# Antibody variants against 7,8-dihydroneopterin aldolase

This site on bacterial 7,8-dihydroneopterin aldolase places an aspartate and a lysine beside a tryptophan and several aliphatic side chains. An antibody Fv has to cover the nonpolar surface while leaving the charged groups with polar partners or access to water.

Target sequence: MDIVFIKQLQVDTVIGVYDWEKSILQRLLLDLTLTTDNQRAAATDDIGLTLDYAVIAEKVTALITAQPIELIETVAERVAQMLLTDFATSKVEVTVSKPGAVAQALTVGVHIVRSANDIRPPRRSV

Starting Fv: VH: QVQLQESGPGLVKPSETLSLTCTVSGFLDGNYGWHWVRQAPGKGLEWLGVIVPNGTAYYNTPFTSRLTISVDTSKNQFSLKLSSVTAADTAVYYCARGDETAFGHWGQGTLVTVSS VL: EIVLTQSPDFQSVTPKEKVTITCRASQSVSTNLHWYQQKPDQSPKLLIKHASTLESGIPSRFSGSGSGTDFTLTINSLEAEDAATYYCQQTRFPPSTFGQGTKLEIK

Structure prediction before any mutation:
Amino acid sequence: MDIVFIKQLQVDTVIGVYDWEKSILQRLLLDLTLTTDNQRAAATDDIGLTLDYAVIAEKVTALITAQPIELIETVAERVAQMLLTDFATSKVEVTVSKPGAVAQALTVGVHIVRSANDIRPPRRSV
Amino acid sequence: QVQLQESGPGLVKPSETLSLTCTVSGFLDGNYGWHWVRQAPGKGLEWLGVIVPNGTAYYNTPFTSRLTISVDTSKNQFSLKLSSVTAADTAVYYCARGDETAFGHWGQGTLVTVSS
Amino acid sequence: EIVLTQSPDFQSVTPKEKVTITCRASQSVSTNLHWYQQKPDQSPKLLIKHASTLESGIPSRFSGSGSGTDFTLTINSLEAEDAATYYCQQTRFPPSTFGQGTKLEIK
């Protein structure tokens, strides 16, 4: 199975639990891997038959910046669920990195893998 | 109980740098944001930016090229420098502490006039 | 940038009356909306945090309500010392912004 990937997507957003974090934008870096089949697109040189990484980057950025989020685990989960719902992919890998969060480390982060059978029903609005 | 006090010159010439210091009676607790706000005479409040004691700062968009906020934890102080000032920068300047983003503690404010 | 629009800009009020001041945000700020009182030549004073939580030491005649885009500060039975300018502030999305202010005078 082929993949479409994006590495080090930069998203400036409100992220974290501390008061000072809620007053600033902080940079998150995302690595995204979407499993797909690229054979048809490659055979005909047709962009309409493959995943559009520009659209993926735009939707991921919009999702993360739409509201403040406290946990990078929540960012990763919401991004994975949106990708599985909105794009033709059966499996995604999402890494969310928060550079500078630990002074001794270049970055820290979370990595998750989700497949189409991991999609949970959306919660009912009340 | 934390107290904040602004200090610095009240008169600055156009094109020069406005420089203010906020002294905090306790310590600069890293869990809070430390903010600068200004108010032009007869006008409303304008948020300038925030710093945390580790030196991370964030500035309101119109000020990103002219504004520097810095911290000296050994003196329990944070400071503002605004370069290339004009008459439009005449204002009362306040420092404030953010807690759950609300500003519950403010300095008394200091008027800075930009005039030849 | 989120614009906060207060209404009214100015109101002359008789003591003991109920006063209502509104703040409308250009987009949702959830409950990250705070109210401040500022008397002439004084620093702003926090009255209400997070839309509806009364700050310690503030008289109970002050209350706040709202969520999302529409917020209200209420003063039940206005007192003479309440003559001041009132500001709302949003802190959901940087940069933080303030409303233009509402000035209350006593008749």
């Amino acid at each position: 199975m082929d993949i479409v990937f994006i590495k080090q997507l930069q998203v400036d957003t409100v992220i974290g639990v501390y008061d000072w974090e809620k007053s600033i934008l902080q940079r998150l870096l995302l690595d995204l891997t979407l499993t797909t089949d690229n054979q048809r697109a490659a055979a005909t040189d047709d962009i309409g038959l493959t995943l559009d990484y520009a659209v993926i980057a735009e939707k991921v950025t919009a999702l993360i910046t739409a509201q403040p989020i406290e946990l990078i685990e929540t960012v990763a989960e919401r991004v994975a669920q949106m990708l599985l719902t909105d794009f033709a992919t059966s499996k995604v890998e999402v890494t969310v990195s928060k550079p500078g969060a630990v002074a001794q480390a270049l970055t820290v982060g979370v990595h998750i893998v989700r497949s189409a059978n991991d999609i949970r029903p959306p919660r009912r609005s009340v | 109980q934390v107290q904040l006090q602004e200090s610095g010159p009240g008169l600055v010439k156009p094109s020069e740098t406005l420089s203010l210091t906020c002294t905090v009676s306790g310590f600069l607790d890293g869990n809070y944001g430390w903010h600068w706000v200004r108010q032009a005479p007869g006008k409303g409040l304008e948020w300038l930016g925030v710093i945390v004691p580790n030196g991370t700062a964030y500035y309101n968009t119109p000020f990103t090229s002219r504004l520097t906020i810095s911290v000296d934890t050994s003196k329990n102080q944070f400071s503002l420098k605004l370069s290339s000032v004009t008459a439009a920068d005449t204002a009362v300047y306040y420092c404030a502490r953010g807690d759950e983003t609300a500003f519950g503690h403010w300095g008394q404010g200091t008027l800075v006039t930009v005039s030849s | 940038e989120i614009v906060l629009t207060q209404s009214p800009d100015f109101q002359s009020v008789t003591p003991k009356e109920k006063v209502t001041i509104t703040c409308r945000a250009s987009q949702s700020v959830s409950t990250n909306l705070h109210w401040y009182q500022q008397k002439p030549d004084q620093s702003p004073k926090l009255l209400i945090k997070h839309a509806s939580t009364l700050e310690s030491g503030i008289p109970s005649r002050f209350s706040g309500s709202g969520s999302g885009t529409d917020f209200t500060l209420t003063i039940n039975s206005l007192e003479a010392e309440d003559a001041a300018t009132y500001y709302c502030q949003q802190t959901r999305f940087p940069p933080s912004t303030f409303g233009q202010g509402t000035k209350l005078e006593i008749k």

Numbering is sequential along each chain, and binder residues are marked VH or VL. All structures and effects on binding are a prediction model's estimates, plausible perhaps, but unmeasured.

In the starting design, the first running best, VH backbone groups hydrogen-bonded to target Asp19 and Trp20, while VL covered target Val14, Ser23 to Leu25, and Ala66 to Pro68.

## Trial 1: VL Thr91 to Ala

VL Thr91, in CDR-L3, grazed target Lys22. The predicted effect of alanine was neutral, and the starting design was kept. Alanine made the same marginal contact and VL Arg92 gained packing against target Gln67, suggesting that the threonine hydroxyl contributed little.

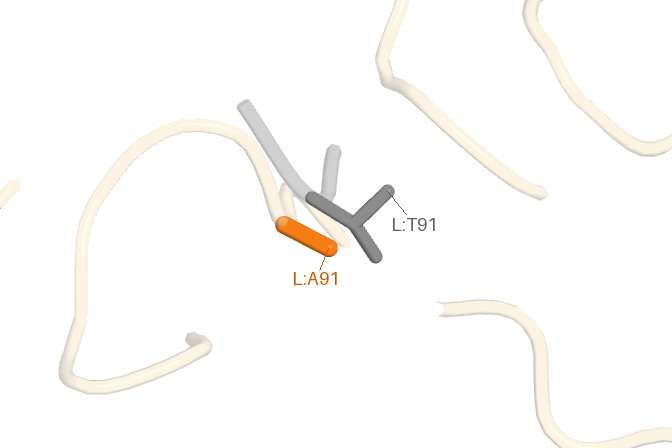
VL Thr91 to Ala, with the old side chain gray and the new one orange; target residues, blue in close-ups, are too distant to appear here. Here and below, any dashes link polar atoms that lie close in one sampled model; a bond that most other predictions lack is treated as absent in the text.

## Trial 2: VH Asp99 to Pro

VH Asp99, in CDR-H3, lay just within reach of target Asp19. The proline variant was a better predicted binder and became the running best. Proline packed against target Asp19, Lys22 and Ser23. VH Asn31 gained a backbone hydrogen bond with target Trp20, and VH Tyr32 and VH Val52 met target Asp19 and Ile24 respectively, although VH Tyr58 left target Leu25. Proline restricts backbone rotation and may have held the loop in a useful shape.

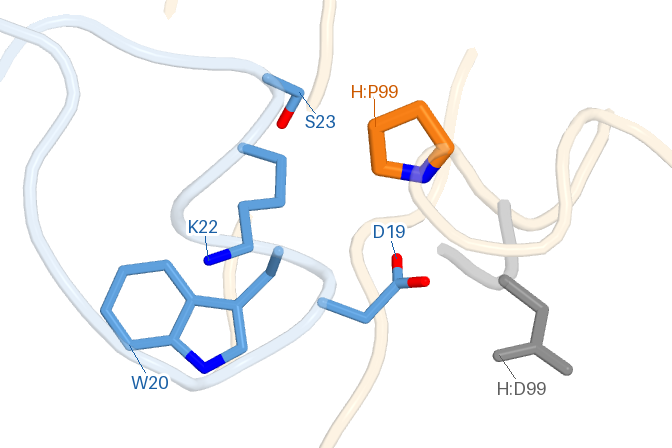
VH Asp99 to Pro, with the old binder laid onto the new pose beside target Asp19, Trp20, Lys22 and Ser23.

## Trial 3: VH Pro53 to Gly

VH Pro53, in CDR-H2, rested against target Trp20. Glycine was expected to hurt greatly and was not kept. No reliable complex was predicted, but the replacement probably both removed a nonpolar surface from the indole and loosened the loop.

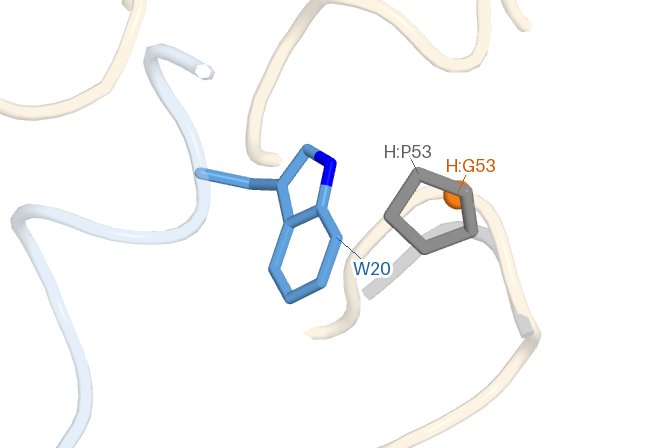
VH Pro53 to Gly, laid onto the earlier pose beside target Trp20.

## Trial 4: VH Val50 to Thr and VH Glu100 to His

VH Val50, in CDR-H2, brushed target Ser23 and Ile24. VH Glu100, in CDR-H3, packed against target Asp19 and Lys22 and made a backbone hydrogen bond to that aspartate despite their like charges. The variant was expected to be a far weaker binder and was dropped. Its placement was uncertain, and neither replacement could be blamed alone. Threonine may have added unwelcome polarity, or histidine may have forfeited an attraction to the lysine.

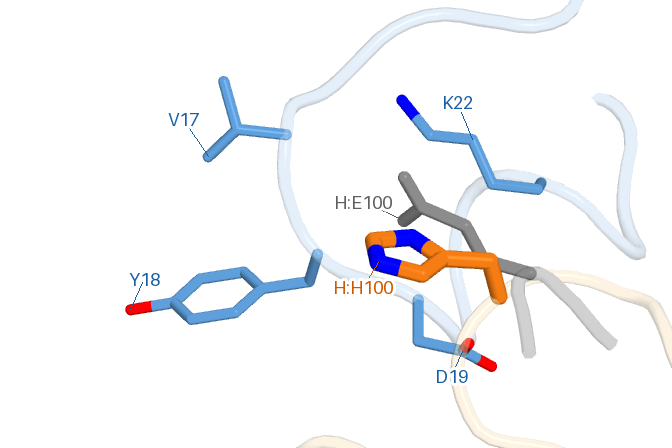
VH Glu100 to His, laid onto the earlier pose beside target Val17, Tyr18, Asp19 and Lys22.

## Trial 5: VH Gly33 to Trp

VH Gly33, in CDR-H1, lightly touched target Asp19 and Trp20. The predicted effect of tryptophan was strongly negative, leaving the running best unchanged. No dependable binding geometry emerged, plausibly because an indole could not fit where there had been no side chain.

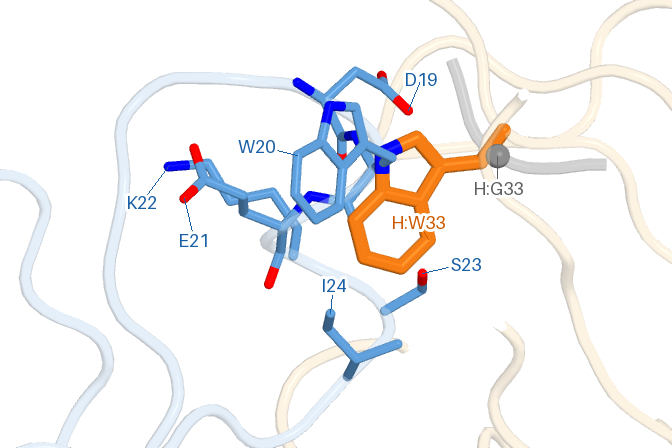
VH Gly33 to Trp, laid onto the earlier pose beside target Asp19 through Ile24.

## Trial 6: VL Phe93 to Ala

VL Phe93, in CDR-L3, lay against target Ala66, Gln67 and Pro68. The alanine variant was a much poorer predicted binder and was set aside. It could not be placed with confidence. A methyl group presumably could not match the ring in covering this patch or supporting its own loop.

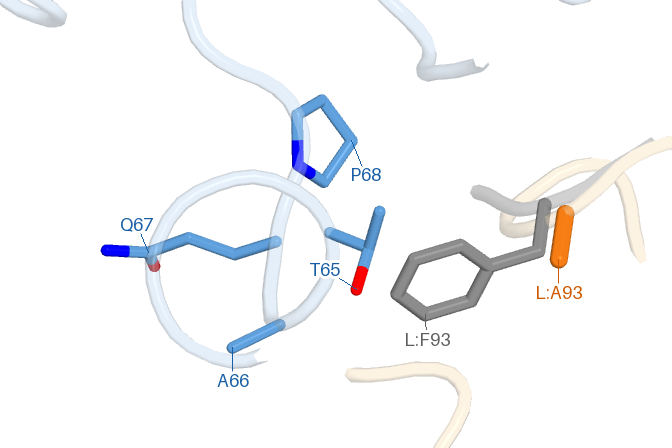
VL Phe93 to Ala, with target Thr65, Ala66, Gln67 and Pro68.

## Trial 7: VH Gly98 to Pro and VL Thr91 to Ala

VH Gly98, in CDR-H3, had only a glancing contact with target Asp19, as did VL Thr91 with target Lys22. Together the replacements were expected to help, and both entered the running best. Their own contacts stayed marginal. VH Thr101 gained packing against target Lys22 and VL Arg92 against target Gln67, while VH Pro99 lost its packing. Since the alanine had been neutral in trial 1, reshaping of CDR-H3 was the likelier cause, though the new proline was not added alone.

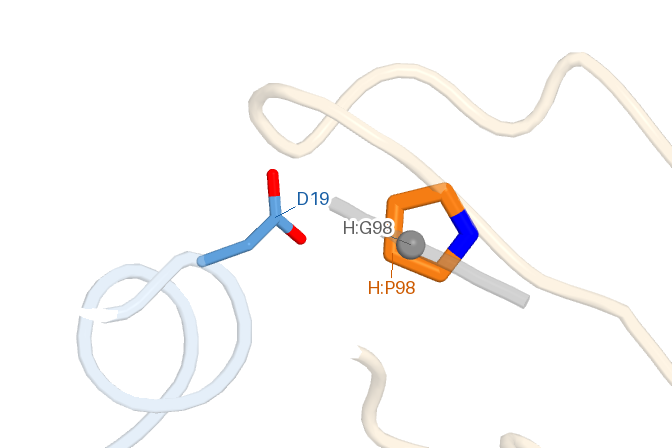
VH Gly98 to Pro, with target Asp19.

## Trial 8: VH Pro98 to Ser

VH Pro98 scarcely reached target Asp19. Serine was expected to hurt, so proline stayed. Serine hydrogen-bonded to that aspartate and VL Phe93 gained contact with target Gln67, but VH Pro53 no longer packed against target Trp20. Proline's restraint on the loop was apparently worth more than the added bond.

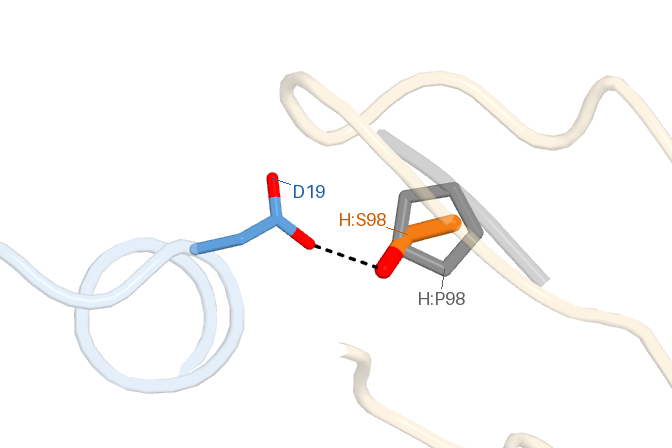
VH Pro98 to Ser, with target Asp19.

## Trial 9: VH Val52 to Phe

VH Val52, in CDR-H2, nestled against target Trp20 and Ile24. The phenylalanine variant was expected to be a much weaker binder and was not retained. It yielded no trustworthy complex. Although nonpolar like its target neighbours, the ring was probably too large for the space.

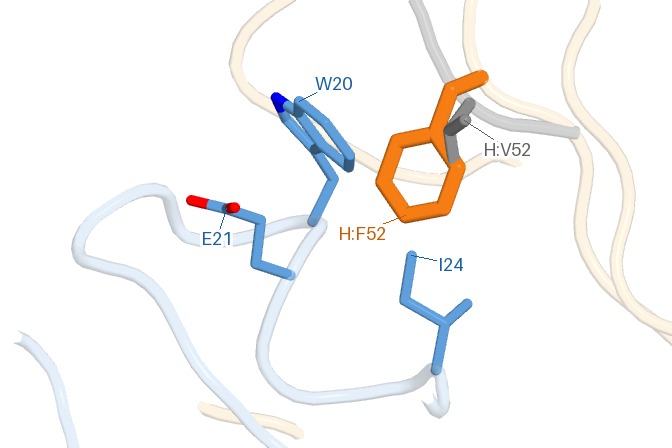
VH Val52 to Phe, laid onto the earlier pose beside target Trp20, Glu21 and Ile24.

## Trial 10: VH Val52 to Tyr

Tyrosine replaced the same valine next to target Trp20 and Ile24. The predicted effect was strongly negative, and valine remained. The binding geometry was again unresolved, consistent with a size limit that an added hydroxyl would not relieve.

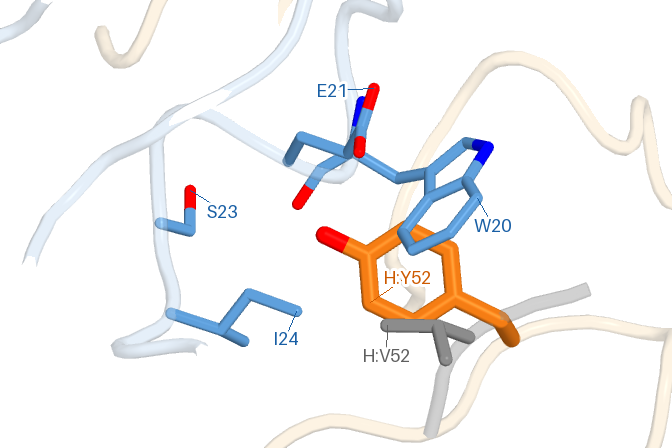
VH Val52 to Tyr, laid onto the earlier pose beside target Trp20, Glu21, Ser23 and Ile24.

## Trial 11: VH Val52 to His and VL Arg92 to Ser

VH Val52 contacted target Trp20 and Ile24, while VL Arg92, in CDR-L3, hydrogen-bonded to the backbone of target Ala66 and lay along target Gln67 and Pro68. The variant was a poorer predicted binder and was dropped. Histidine kept only the tryptophan contact, and serine merely skimmed target Val14 and Pro68. VH Thr56 and VH Tyr58 gained packing, while VH Pro53 and VL Phe93 lost some. Either histidine's shape and polarity or serine's short reach could have been responsible.

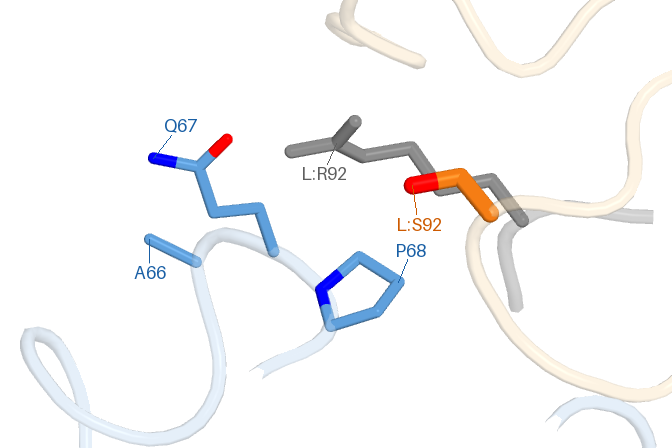
VL Arg92 to Ser, with target Ala66, Gln67 and Pro68.

## Trial 12: VL Arg92 to Lys

VL Arg92 spanned target Ala66, Gln67 and Pro68. Lysine was expected to make little difference, and arginine stayed. Lysine reproduced the hydrogen bond and packing, although VL Phe93 lost its packing against target Ala66. A long side chain ending in a positively charged donor seemed sufficient.

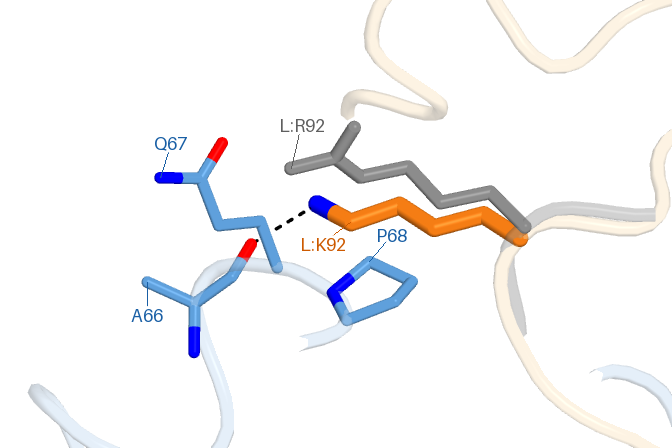
VL Arg92 to Lys, with target Ala66, Gln67 and Pro68.

## Trial 13: VH Gly33 to Leu

In the running best, VH Gly33 made faint contact with target Trp20. Leucine was expected to hurt severely, so glycine was kept. As with tryptophan, no convincing complex emerged, suggesting that even a medium-sized side chain obstructed the approach of CDR-H1.

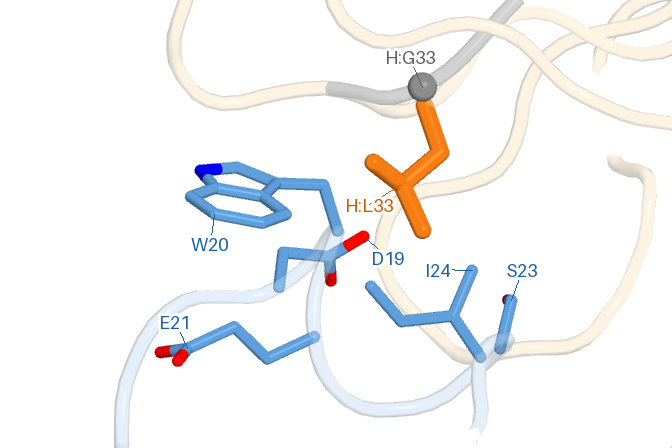
VH Gly33 to Leu, laid onto the earlier pose beside target Asp19, Trp20, Glu21, Ser23 and Ile24.

## Trial 14: VH Pro99 to Asp

VH Pro99, now following VH Pro98, only grazed target Asp19. The predicted effect of restoring aspartate was positive, giving a new running best. It placed a like charge near target Asp19, and VL Phe93 lost its packing against target Ala66. However, VH Asn31 gained hydrogen bonds to the backbone of target Asp19, and VL Arg92 bonded to that of target Thr65. The contrast with trial 2 suggested that one proline usefully restrained CDR-H3, whereas two in succession constrained it too much.

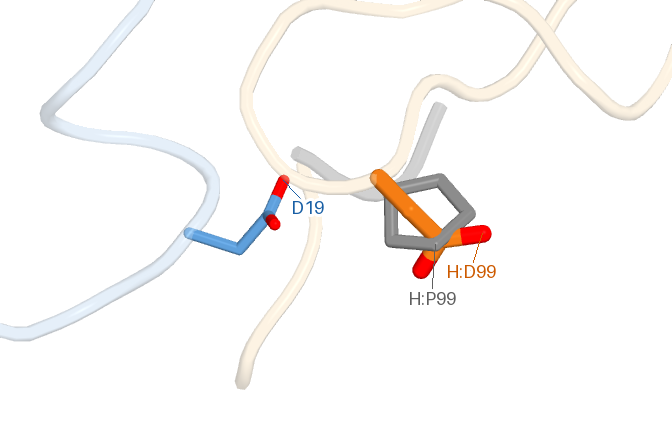
VH Pro99 to Asp, with target Asp19.

## Trial 15: VH Pro98 to Asn

VH Pro98 sat at the fringe of target Asp19 and Ser23. The asparagine variant was expected to be a weaker binder and was not kept. Asparagine hydrogen-bonded to target Ser23, and VH Val52 and VL Phe93 gained packing, but VH Asn31 lost its bonds to the backbone of target Asp19 and Trp20. As with serine, a new polar contact apparently could not compensate for the loop shape that proline provided.

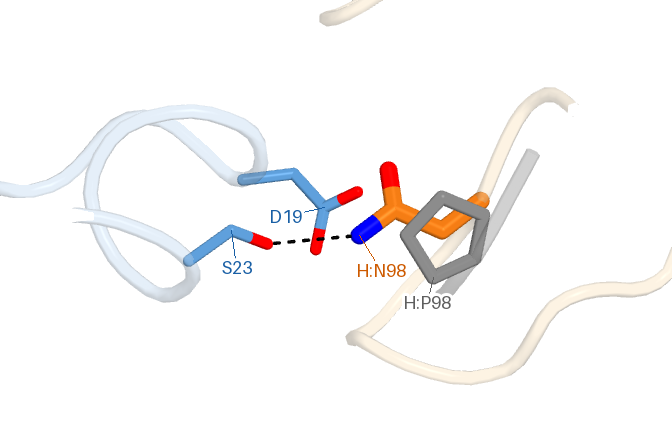
VH Pro98 to Asn, with target Asp19 and Ser23.

## What the target wants from a binder

The design from trial 14 ranked highest and was a far better predicted binder than the start. It differed only by VH Gly98 to Pro and VL Thr91 to Ala, and its interface was modelled with confidence.

Final Fv: VH: QVQLQESGPGLVKPSETLSLTCTVSGFLDGNYGWHWVRQAPGKGLEWLGVIVPNGTAYYNTPFTSRLTISVDTSKNQFSLKLSSVTAADTAVYYCARPDETAFGHWGQGTLVTVSS VL: EIVLTQSPDFQSVTPKEKVTITCRASQSVSTNLHWYQQKPDQSPKLLIKHASTLESGIPSRFSGSGSGTDFTLTINSLEAEDAATYYCQQARFPPSTFGQGTKLEIK

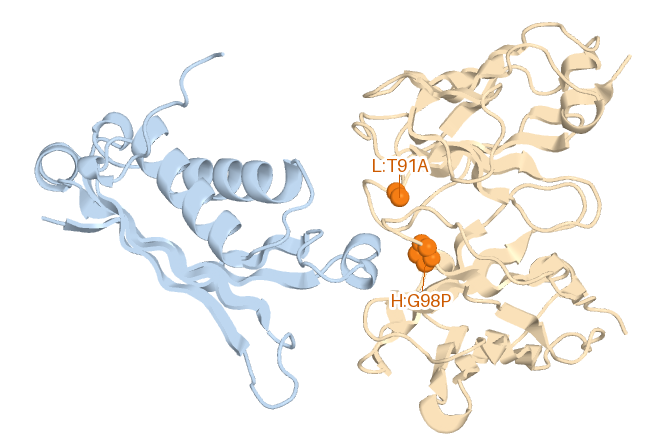
The final complex, with the target pale blue, the binder pale orange and the side chains that differ from the start as orange spheres.

The predictions favored meeting target Asp19 and Trp20 through backbone hydrogen bonds, supplied by VH Asn31 and VH Glu100. VH Tyr32 packed against the aspartate, and VH Glu100 and VH Thr101 against target Lys22. Nearby acidic side chains were tolerated. CDR-H3 fared best with a single proline, at VH position 98, where serine and asparagine ranked lower despite their hydrogen bonds.

For the nonpolar surface, the favored design set compact VH Val52 and VH Pro53 against target Trp20, VH Tyr58 against target Ile24, and VL Pro94 across target Val14 and Ser23 to Leu25. Near target Ala66 to Pro68, arginine or lysine suited VL position 92. The predictions argued against bulk at VH Gly33, aromatic rings at VH Val52, and trimming VH Pro53 or VL Phe93, even though that phenylalanine was no longer a main contact in the final complex.